The target was a toxin of the RelE/ParE family from Dyadobacter, part of a type II toxin-antitoxin system.

Target sequence: MALYNILLLKTAEIELNESYEWYEKQKVGLGNNFIGAISSCLSSIAGNPYKYSKRYGYELRFAPVLVFPFIIAYRAIKDDRVIHIVSIFHTSRNPKKFFS

The site combined a helical surface bearing Trp22, Tyr23, Gln26, Leu30, Asn33 and Ser40 with a turn from Lys27 to Gly29 and a hydrophobic loop from Leu66 to Pro69. His90 and Arg93 lay nearby. The binder was a helical miniprotein of 72 residues.

Starting binder: MSEREELLEELKELLKELKGMSRKELRKFFRKHAPLIRKAFEKGVTLDDLIDVLSAEEAMILNEVMEELENE

Here is the predicted structure of the unmutated complex.
Amino acid sequence: MALYNILLLKTAEIELNESYEWYEKQKVGLGNNFIGAISSCLSSIAGNPYKYSKRYGYELRFAPVLVFPFIIAYRAIKDDRVIHIVSIFHTSRNPKKFFS
Amino acid sequence: MSEREELLEELKELLKELKGMSRKELRKFFRKHAPLIRKAFEKGVTLDDLIDVLSAEEAMILNEVMEELENE
């Protein structure tokens, strides 16, 4: 069983860093917990990239992050066995980022 | 009062019982109460709502337990 390689695109990387800093401001150590939750979700995506269906009108798939109110928007590139992480966004602040 | 708000209040009261629990006790506690926790999350409660009642270590253990249960 082949795992896909994860590539965080620029927007997702920025969003991840901003969210890490926000959680650390709330409580020291919480940002590390957030990163751990993101890492677990990314590992799940890499192991089963097609678990989440494409949304109507988009080529993106959306994986909810367990416990933290975030969604990972991604694309699976089958030929290269790579997954592009397009966005890691907060469901309350950007609930319709890709569904406007 | 909405179901979300009722579940959040119930969950916050439950989580005040964590004081003094070891890691093993916390895991058992979270697994025991997972139905309530999952229901609260399904109704829109998130970790952001619980920051004032969980230590970073407690939140880490909660996340670990919920992930384990998701994979069972």

Each round made substitutions in the best design so far and was judged against it. All structures and binding effects described here came from calculation, not experiment.

## Round 1: Positions 51 and 66

Binder Ile51 to Val was paired with Met66 to Phe. The isoleucine had packed against target Trp22, Gln26 and Leu30, its backbone hydrogen-bonding to Lys27, while the methionine touched target Leu66 and Val67. Predicted affinity fell sharply, and no reliable binding arrangement emerged. Valine may have underfilled its space, or the rigid ring may have fitted poorly where a flexible chain had been.

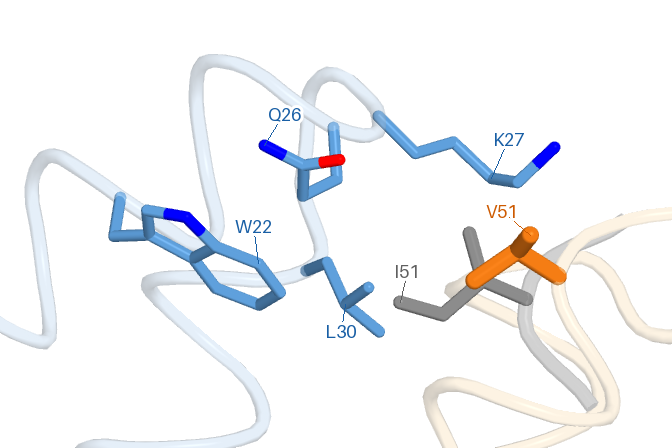
Ile51 to Val, laid onto the earlier pose, with the old side chain gray, the new one orange and target Trp22, Gln26, Lys27 and Leu30 blue. These views use one predicted model apiece and draw its polar contacts as dashes; the description keeps to bonds found in a majority of the models.

## Round 2: Position 59

Ala59 to Phe enlarged a helix 4 residue that had only grazed target Leu30 and Asn33. The calculation showed no real preference. The ring packed against Leu30, so there was evidently room for it, but the added contact was not enough to displace the starting design.

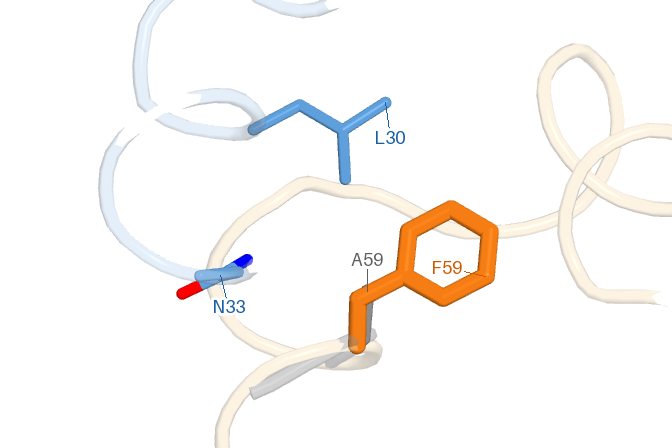
Ala59 to Phe beside target Leu30 and Asn33.

## Round 3: Positions 47 and 51

Leu47 to Thr accompanied Ile51 to Val in helix 3. The leucine had rested on target Val67 and Phe68 and shared a backbone hydrogen bond with Val67; the isoleucine lay against target Trp22, Gln26 and Leu30. The pair was strongly disfavored by the calculation, which could not place the binder with confidence. Both substitutions removed nonpolar surface, plausibly loosening the packing, and threonine also brought a hydroxyl to an oily patch.

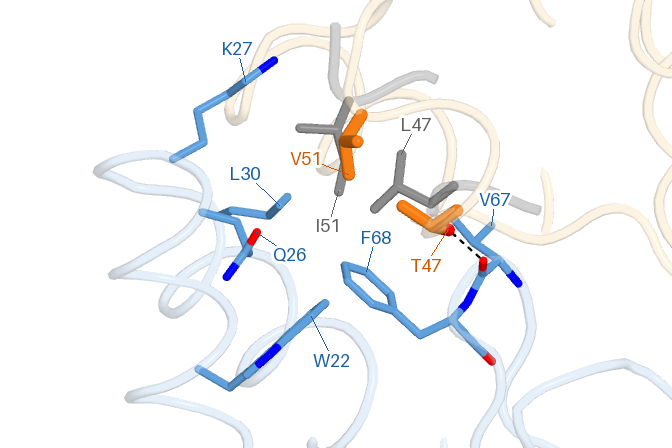
Leu47 to Thr and Ile51 to Val with target Trp22, Leu30, Val67 and Phe68.

## Round 4: Positions 48 and 56

Asp48 to Trp came with Ala56 to Gln. The aspartate had hydrogen-bonded to target Tyr23 and His90 and touched Pro69. The alanine sat on target Gly29, with a backbone hydrogen bond to Asn33. Together the substitutions were expected to hurt greatly, and the modelled complex became uncertain. Tryptophan could not reproduce a carboxylate's hydrogen bonds, although glutamine may have contributed to the loss.

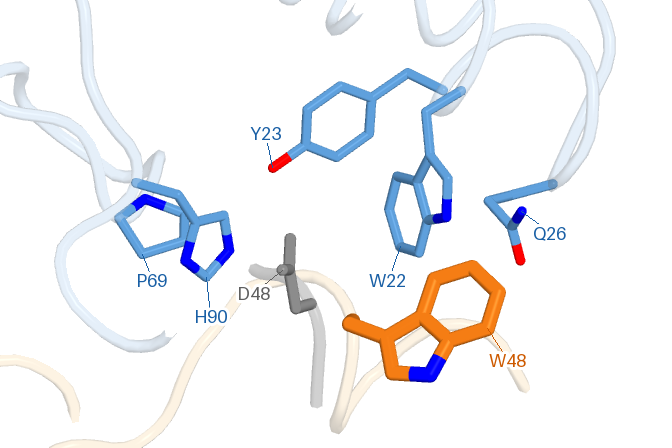
Asp48 to Trp, laid onto the earlier pose, near target Tyr23, Pro69 and His90.

## Round 5: Positions 54 and 67

This round combined Leu54 to Lys with Glu67 to Gln. The leucine, in a loop, had formed a backbone hydrogen bond to target Lys27, and the glutamate had hydrogen-bonded to target Ser40. Predicted affinity dropped steeply, leaving no dependable pose. A new positive charge near Lys27 and a weaker hydrogen-bond acceptor for Ser40 were both possible causes.

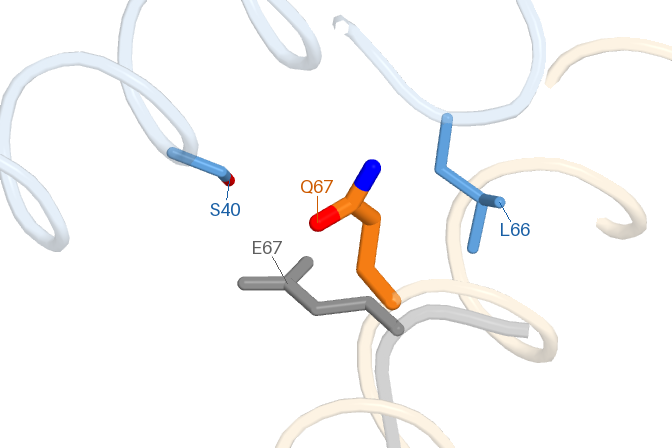
Glu67 to Gln beside target Ser40 and Leu66.

## Round 6: Position 48

Asp48 to Phe was made alone, replacing the hydrogen-bond partner of target Tyr23 and His90. The calculation strongly disfavored it and settled on no convincing complex. Here the loss belonged to one position. Despite its aromatic neighbors, this spot apparently needed a small polar group.

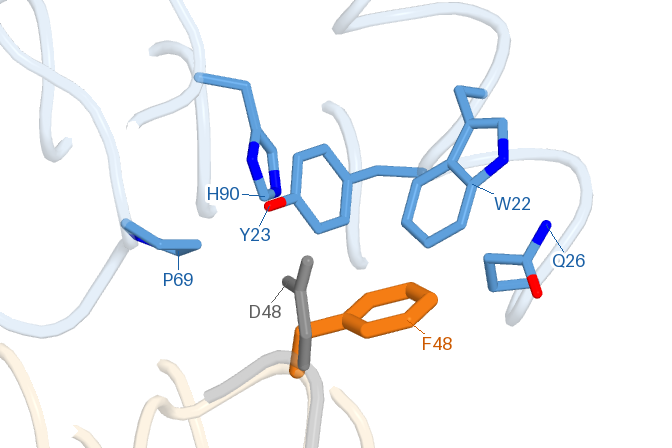
Asp48 to Phe, laid onto the earlier pose, near target Trp22, Tyr23 and His90.

## Round 7: Position 60

Met60 to Thr shortened a side chain that had packed against target Asn33. Predicted affinity held about level. Threonine scarcely reached Asn33, whose hydrogen bond to the binder backbone moved from Ala56 to Ala59, and binder Met66 lost contact with target Leu66. The long side chain at position 60 seemed dispensable, but the starting design was retained.

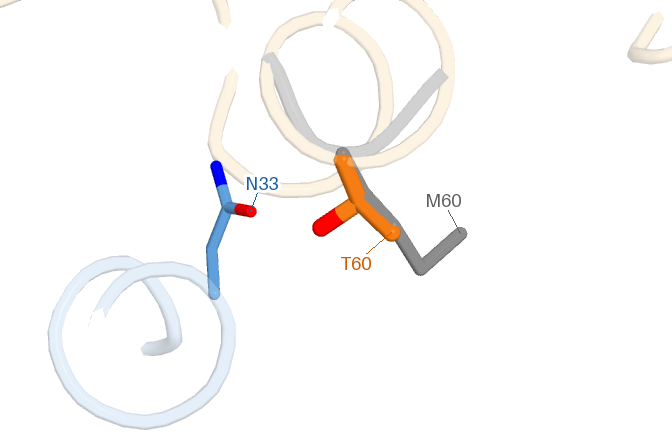
Met60 to Thr beside target Asn33.

## Round 8: Position 51

Ile51 to Leu exchanged one isomer for another against target Trp22, Gln26 and Leu30. This was expected to hurt severely, and the binder no longer had a well-defined placement. Since size and hydrophobicity were preserved, shape was the likely issue. Valine keeps isoleucine's branch point but lacks its reach, whereas leucine keeps the volume but branches farther out.

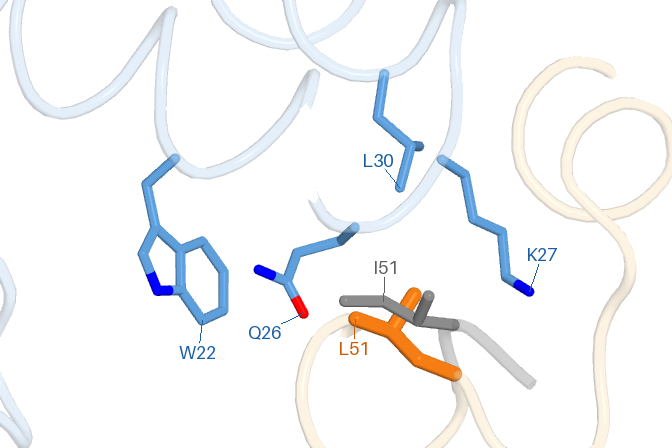
Ile51 to Leu among target Trp22, Gln26, Lys27 and Leu30.

## Round 9: Positions 48 and 59

Asp48 to Glu lengthened the acid bonded to target Tyr23 and His90, while Ala59 to Lys altered a residue in faint contact with target Leu30 and Asn33. Predicted affinity fell a long way, with no trustworthy pose. Glutamate may have overshot its partners, or lysine may have put a charge too close to nonpolar Leu30.

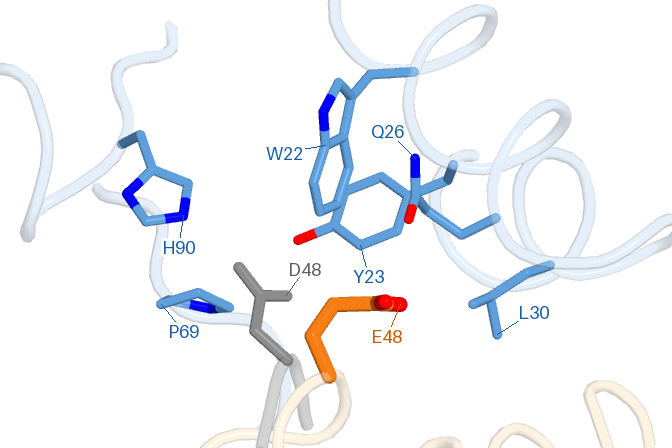
Asp48 to Glu, laid onto the earlier pose, near target Tyr23, Pro69 and His90.

## Round 10: Positions 59 and 66

Ala59 to Lys was next paired with Met66 to Gln. The alanine had lain near target Leu30 and Asn33, and the methionine against target Leu66 and Val67. The combination was heavily disfavored by the calculation, and its binding geometry was unresolved. Both substitutions put polar groups near hydrophobic surface, where shedding water was probably costly.

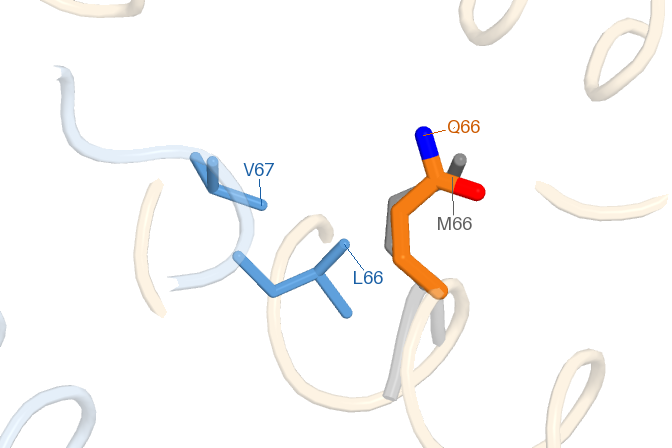
Met66 to Gln, laid onto the earlier pose, beside target Leu66 and Val67.

## Round 11: Positions 56 and 60

Ala56 to Val and Met60 to Ser changed successive turns of helix 4, which had touched target Gly29 and Asn33 respectively. Predicted affinity rose, making this the best design so far. Val56 kept the Gly29 contact and the backbone hydrogen bond to Asn33, and also packed against target Lys27. Ser60 only brushed Asn33. Fuller packing over the target's turn was a plausible explanation, though neither substitution was tested alone.

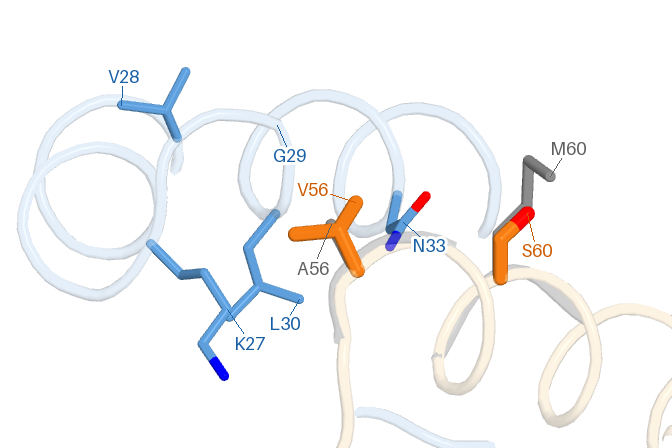
Ala56 to Val and Met60 to Ser with target Lys27, Gly29 and Asn33.

## Round 12: Positions 41 and 47

In the design carrying Val56 and Ser60, Phe41 to Leu was joined by Leu47 to Phe. Both old residues had touched target Val67, and Leu47 also met target Phe68. The pair was expected to make little difference and was not kept. Leu41 nearly lost Val67, while Phe47 added target Tyr23 and Leu30 to its contacts. A gain at one position may have offset a loss at the other.

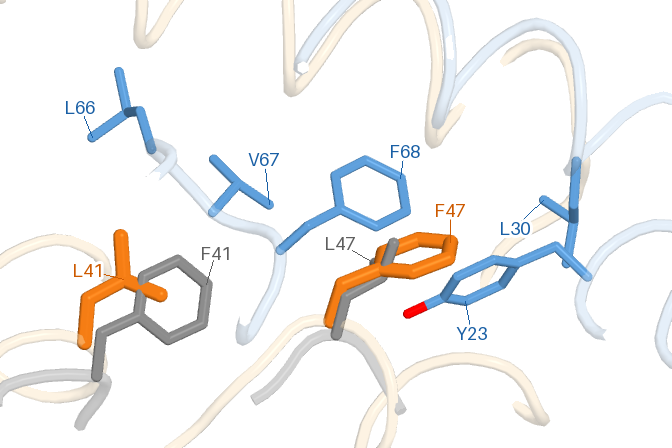
Leu47 to Phe and Phe41 to Leu with target Tyr23, Leu30, Val67 and Phe68.

## Round 13: Position 41

Phe41 to Val shrank the helix 2 residue that had packed on target Val67. The calculation disfavored it. Valine made no lasting contact with the target and was probably too short to reach the hydrophobic loop.

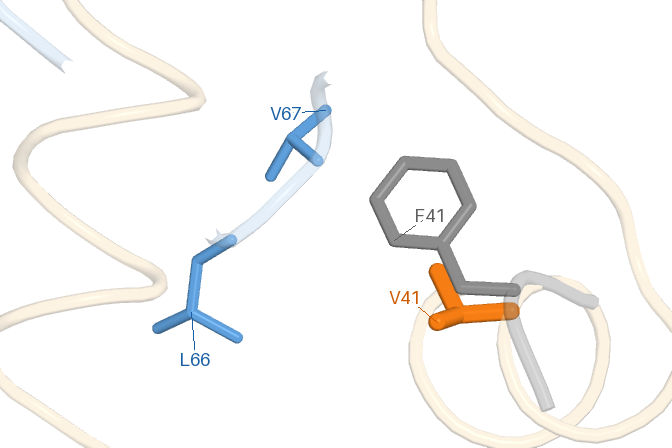
Phe41 to Val near target Leu66 and Val67.

## Round 14: Positions 41 and 67

Phe41 to Ile was combined with Glu67 to Leu. The ring had touched target Val67, while the glutamate hydrogen-bonded to target Ser40 and leaned on Leu66. Predicted affinity fell. Ile41 packed on target Leu66 instead, binder Met66 lost that contact, and Leu67 hardly met either former partner. Binder Asn63 gained a hydrogen bond to the target's Val67 backbone, apparently too little to compensate.

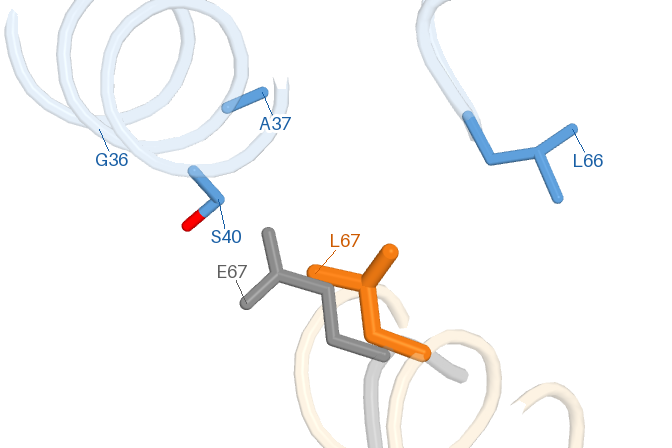
Glu67 to Leu near target Ala37, Ser40 and Leu66.

## Round 15: Position 63

Asn63 to Gln added one methylene to a helix 4 residue resting on target Val67. The substitution was favored by the calculation. Gln63 hydrogen-bonded to the backbone of target Asn33 and packed against Asn33, Val67 and Phe68, although binder Met66 slipped off target Leu66. The extra length probably let it bridge the target's helix and loop. Gln63 joined Val56 and Ser60 in the best design so far.

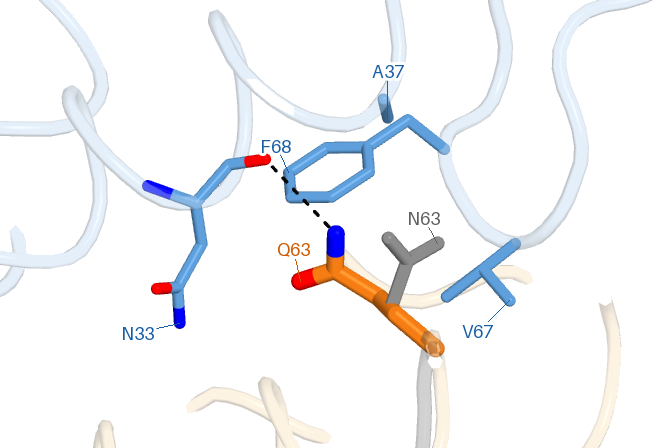
Asn63 to Gln among target Asn33, Ala37, Val67 and Phe68.

## Round 16: Positions 48 and 66

Asp48 to Lys came with Met66 to Trp. The aspartate had bonded to target Tyr23 and His90 while touching Trp22 and Pro69, and the methionine lay on target Val67. The expected harm was large, and no credible pose remained. Charge reversal probably broke the polar network, as other replacements of Asp48 may have done, though the bulky tryptophan could also have interfered.

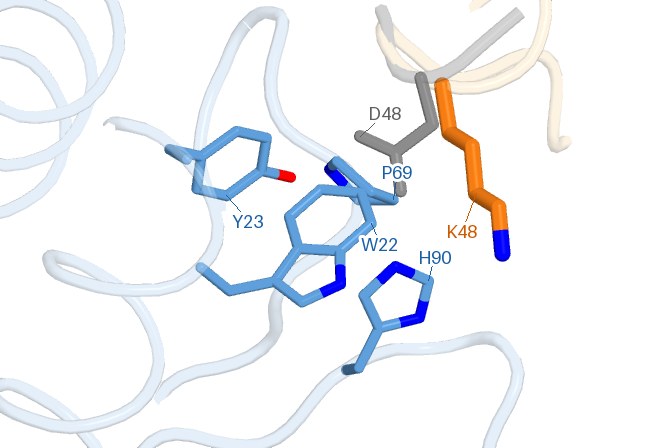
Asp48 to Lys among target Trp22, Tyr23, Pro69 and His90.

## Round 17: Positions 46 and 70

Thr46 to Tyr and Glu70 to Gln replaced residues touching target Pro69 and Leu66 respectively. Predicted affinity was essentially unchanged, and neither was carried forward. Tyr46 spread over target Val67, Phe68, Pro69 and Arg93, while Gln70 drew back from Leu66. Binder Asp49 formed a salt bridge with Arg93, but binder Arg4 also approached that positive charge. Binder Asp48 lost its bond to His90, and both it and Ile51 lost Trp22. The gains and losses seemed to cancel.

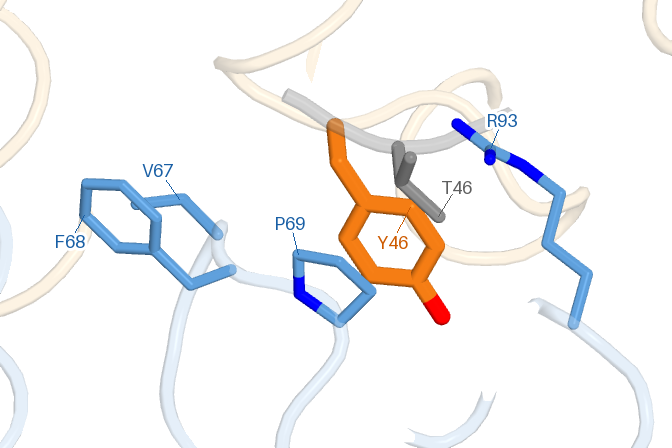
Thr46 to Tyr with target Val67, Phe68, Pro69 and Arg93.

## Round 18: Positions 46 and 67

Thr46 to Val altered the contact with target Pro69, and Glu67 to His replaced the residue touching target Ser40 and Leu66. Predicted affinity fell markedly. Val46 still packed on Pro69 and His67 on Leu66, but the Ser40 hydrogen bond disappeared, as did the backbone bond between binder Leu47 and target Val67. These losses may have contributed, without clearly explaining so large a drop.

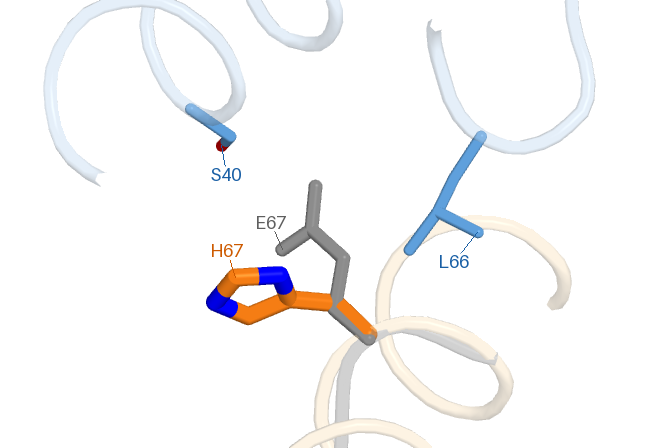
Glu67 to His beside target Ser40 and Leu66.

## Round 19: Positions 59 and 63

Ala59 to Val was paired with Gln63 to Ile. The alanine had barely reached target Leu30 and Asn33; the glutamine had bonded to the Asn33 backbone and packed on Asn33, Val67 and Phe68. The pair was expected to help and was kept. Val59 packed against Leu30, Asn33 and Phe68, Ile63 retained Asn33 and Val67, and binder Leu62 reached Val67. Closer nonpolar packing seemingly outweighed the loss of both the glutamine's hydrogen bond and binder Leu47's backbone bond to Val67. The credit could not be divided between the substitutions.

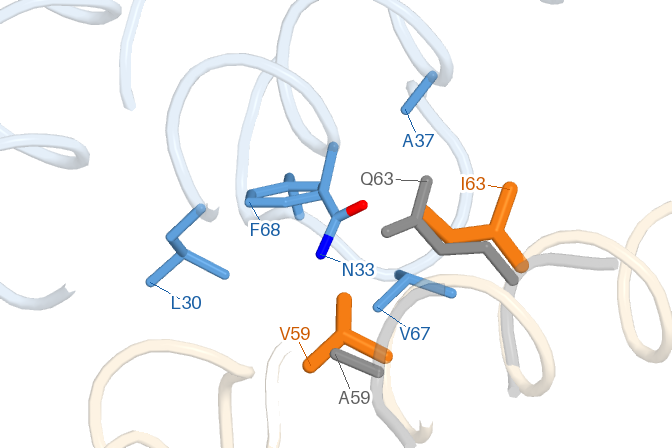
Gln63 to Ile and Ala59 to Val with target Leu30, Asn33, Val67 and Phe68.

## What the predictions favored

The design from round 19 was the best overall, with a confidently modelled interface and predicted affinity far above the start. It carried Ala56 to Val, Ala59 to Val, Met60 to Ser and Asn63 to Ile, all in helix 4.

Final binder: MSEREELLEELKELLKELKGMSRKELRKFFRKHAPLIRKAFEKGVTLDDLIDVLSVEEVSILIEVMEELENE

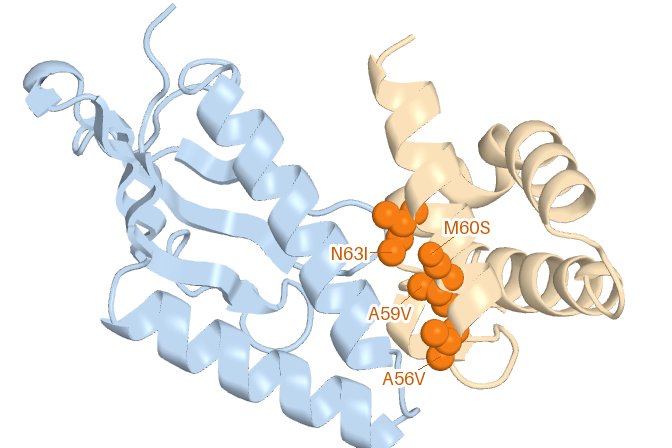
The final complex, with the target pale blue, the binder pale orange and the side chains that differ from the start as orange spheres.

In helix 3, the predictions favored Ile51 against target Trp22, Gln26 and Leu30, and Asp48 bonded to target Tyr23 and His90, with a salt bridge to Arg93 in the final model. Every variant that changed either residue was strongly disfavored, though only Leu51 and Phe48 were tested alone. Position 47 suited a sizeable hydrophobic group against target Val67 and Phe68.

Along helix 4, the predictions favored compact, branched nonpolar side chains at positions 56, 59 and 63, covering target Lys27, Gly29, Leu30, Asn33, Val67 and Phe68. Position 60 could be small and polar. Keeping binder Met66 on target Val67 and Glu67 bonded to target Ser40 looked prudent, although both were only ever changed in pairs.

The changes to avoid, on these predictions, were reshaping Ile51, replacing Asp48, shortening position 41 to valine and, less certainly, placing charged or polar groups against the target's hydrophobic patches.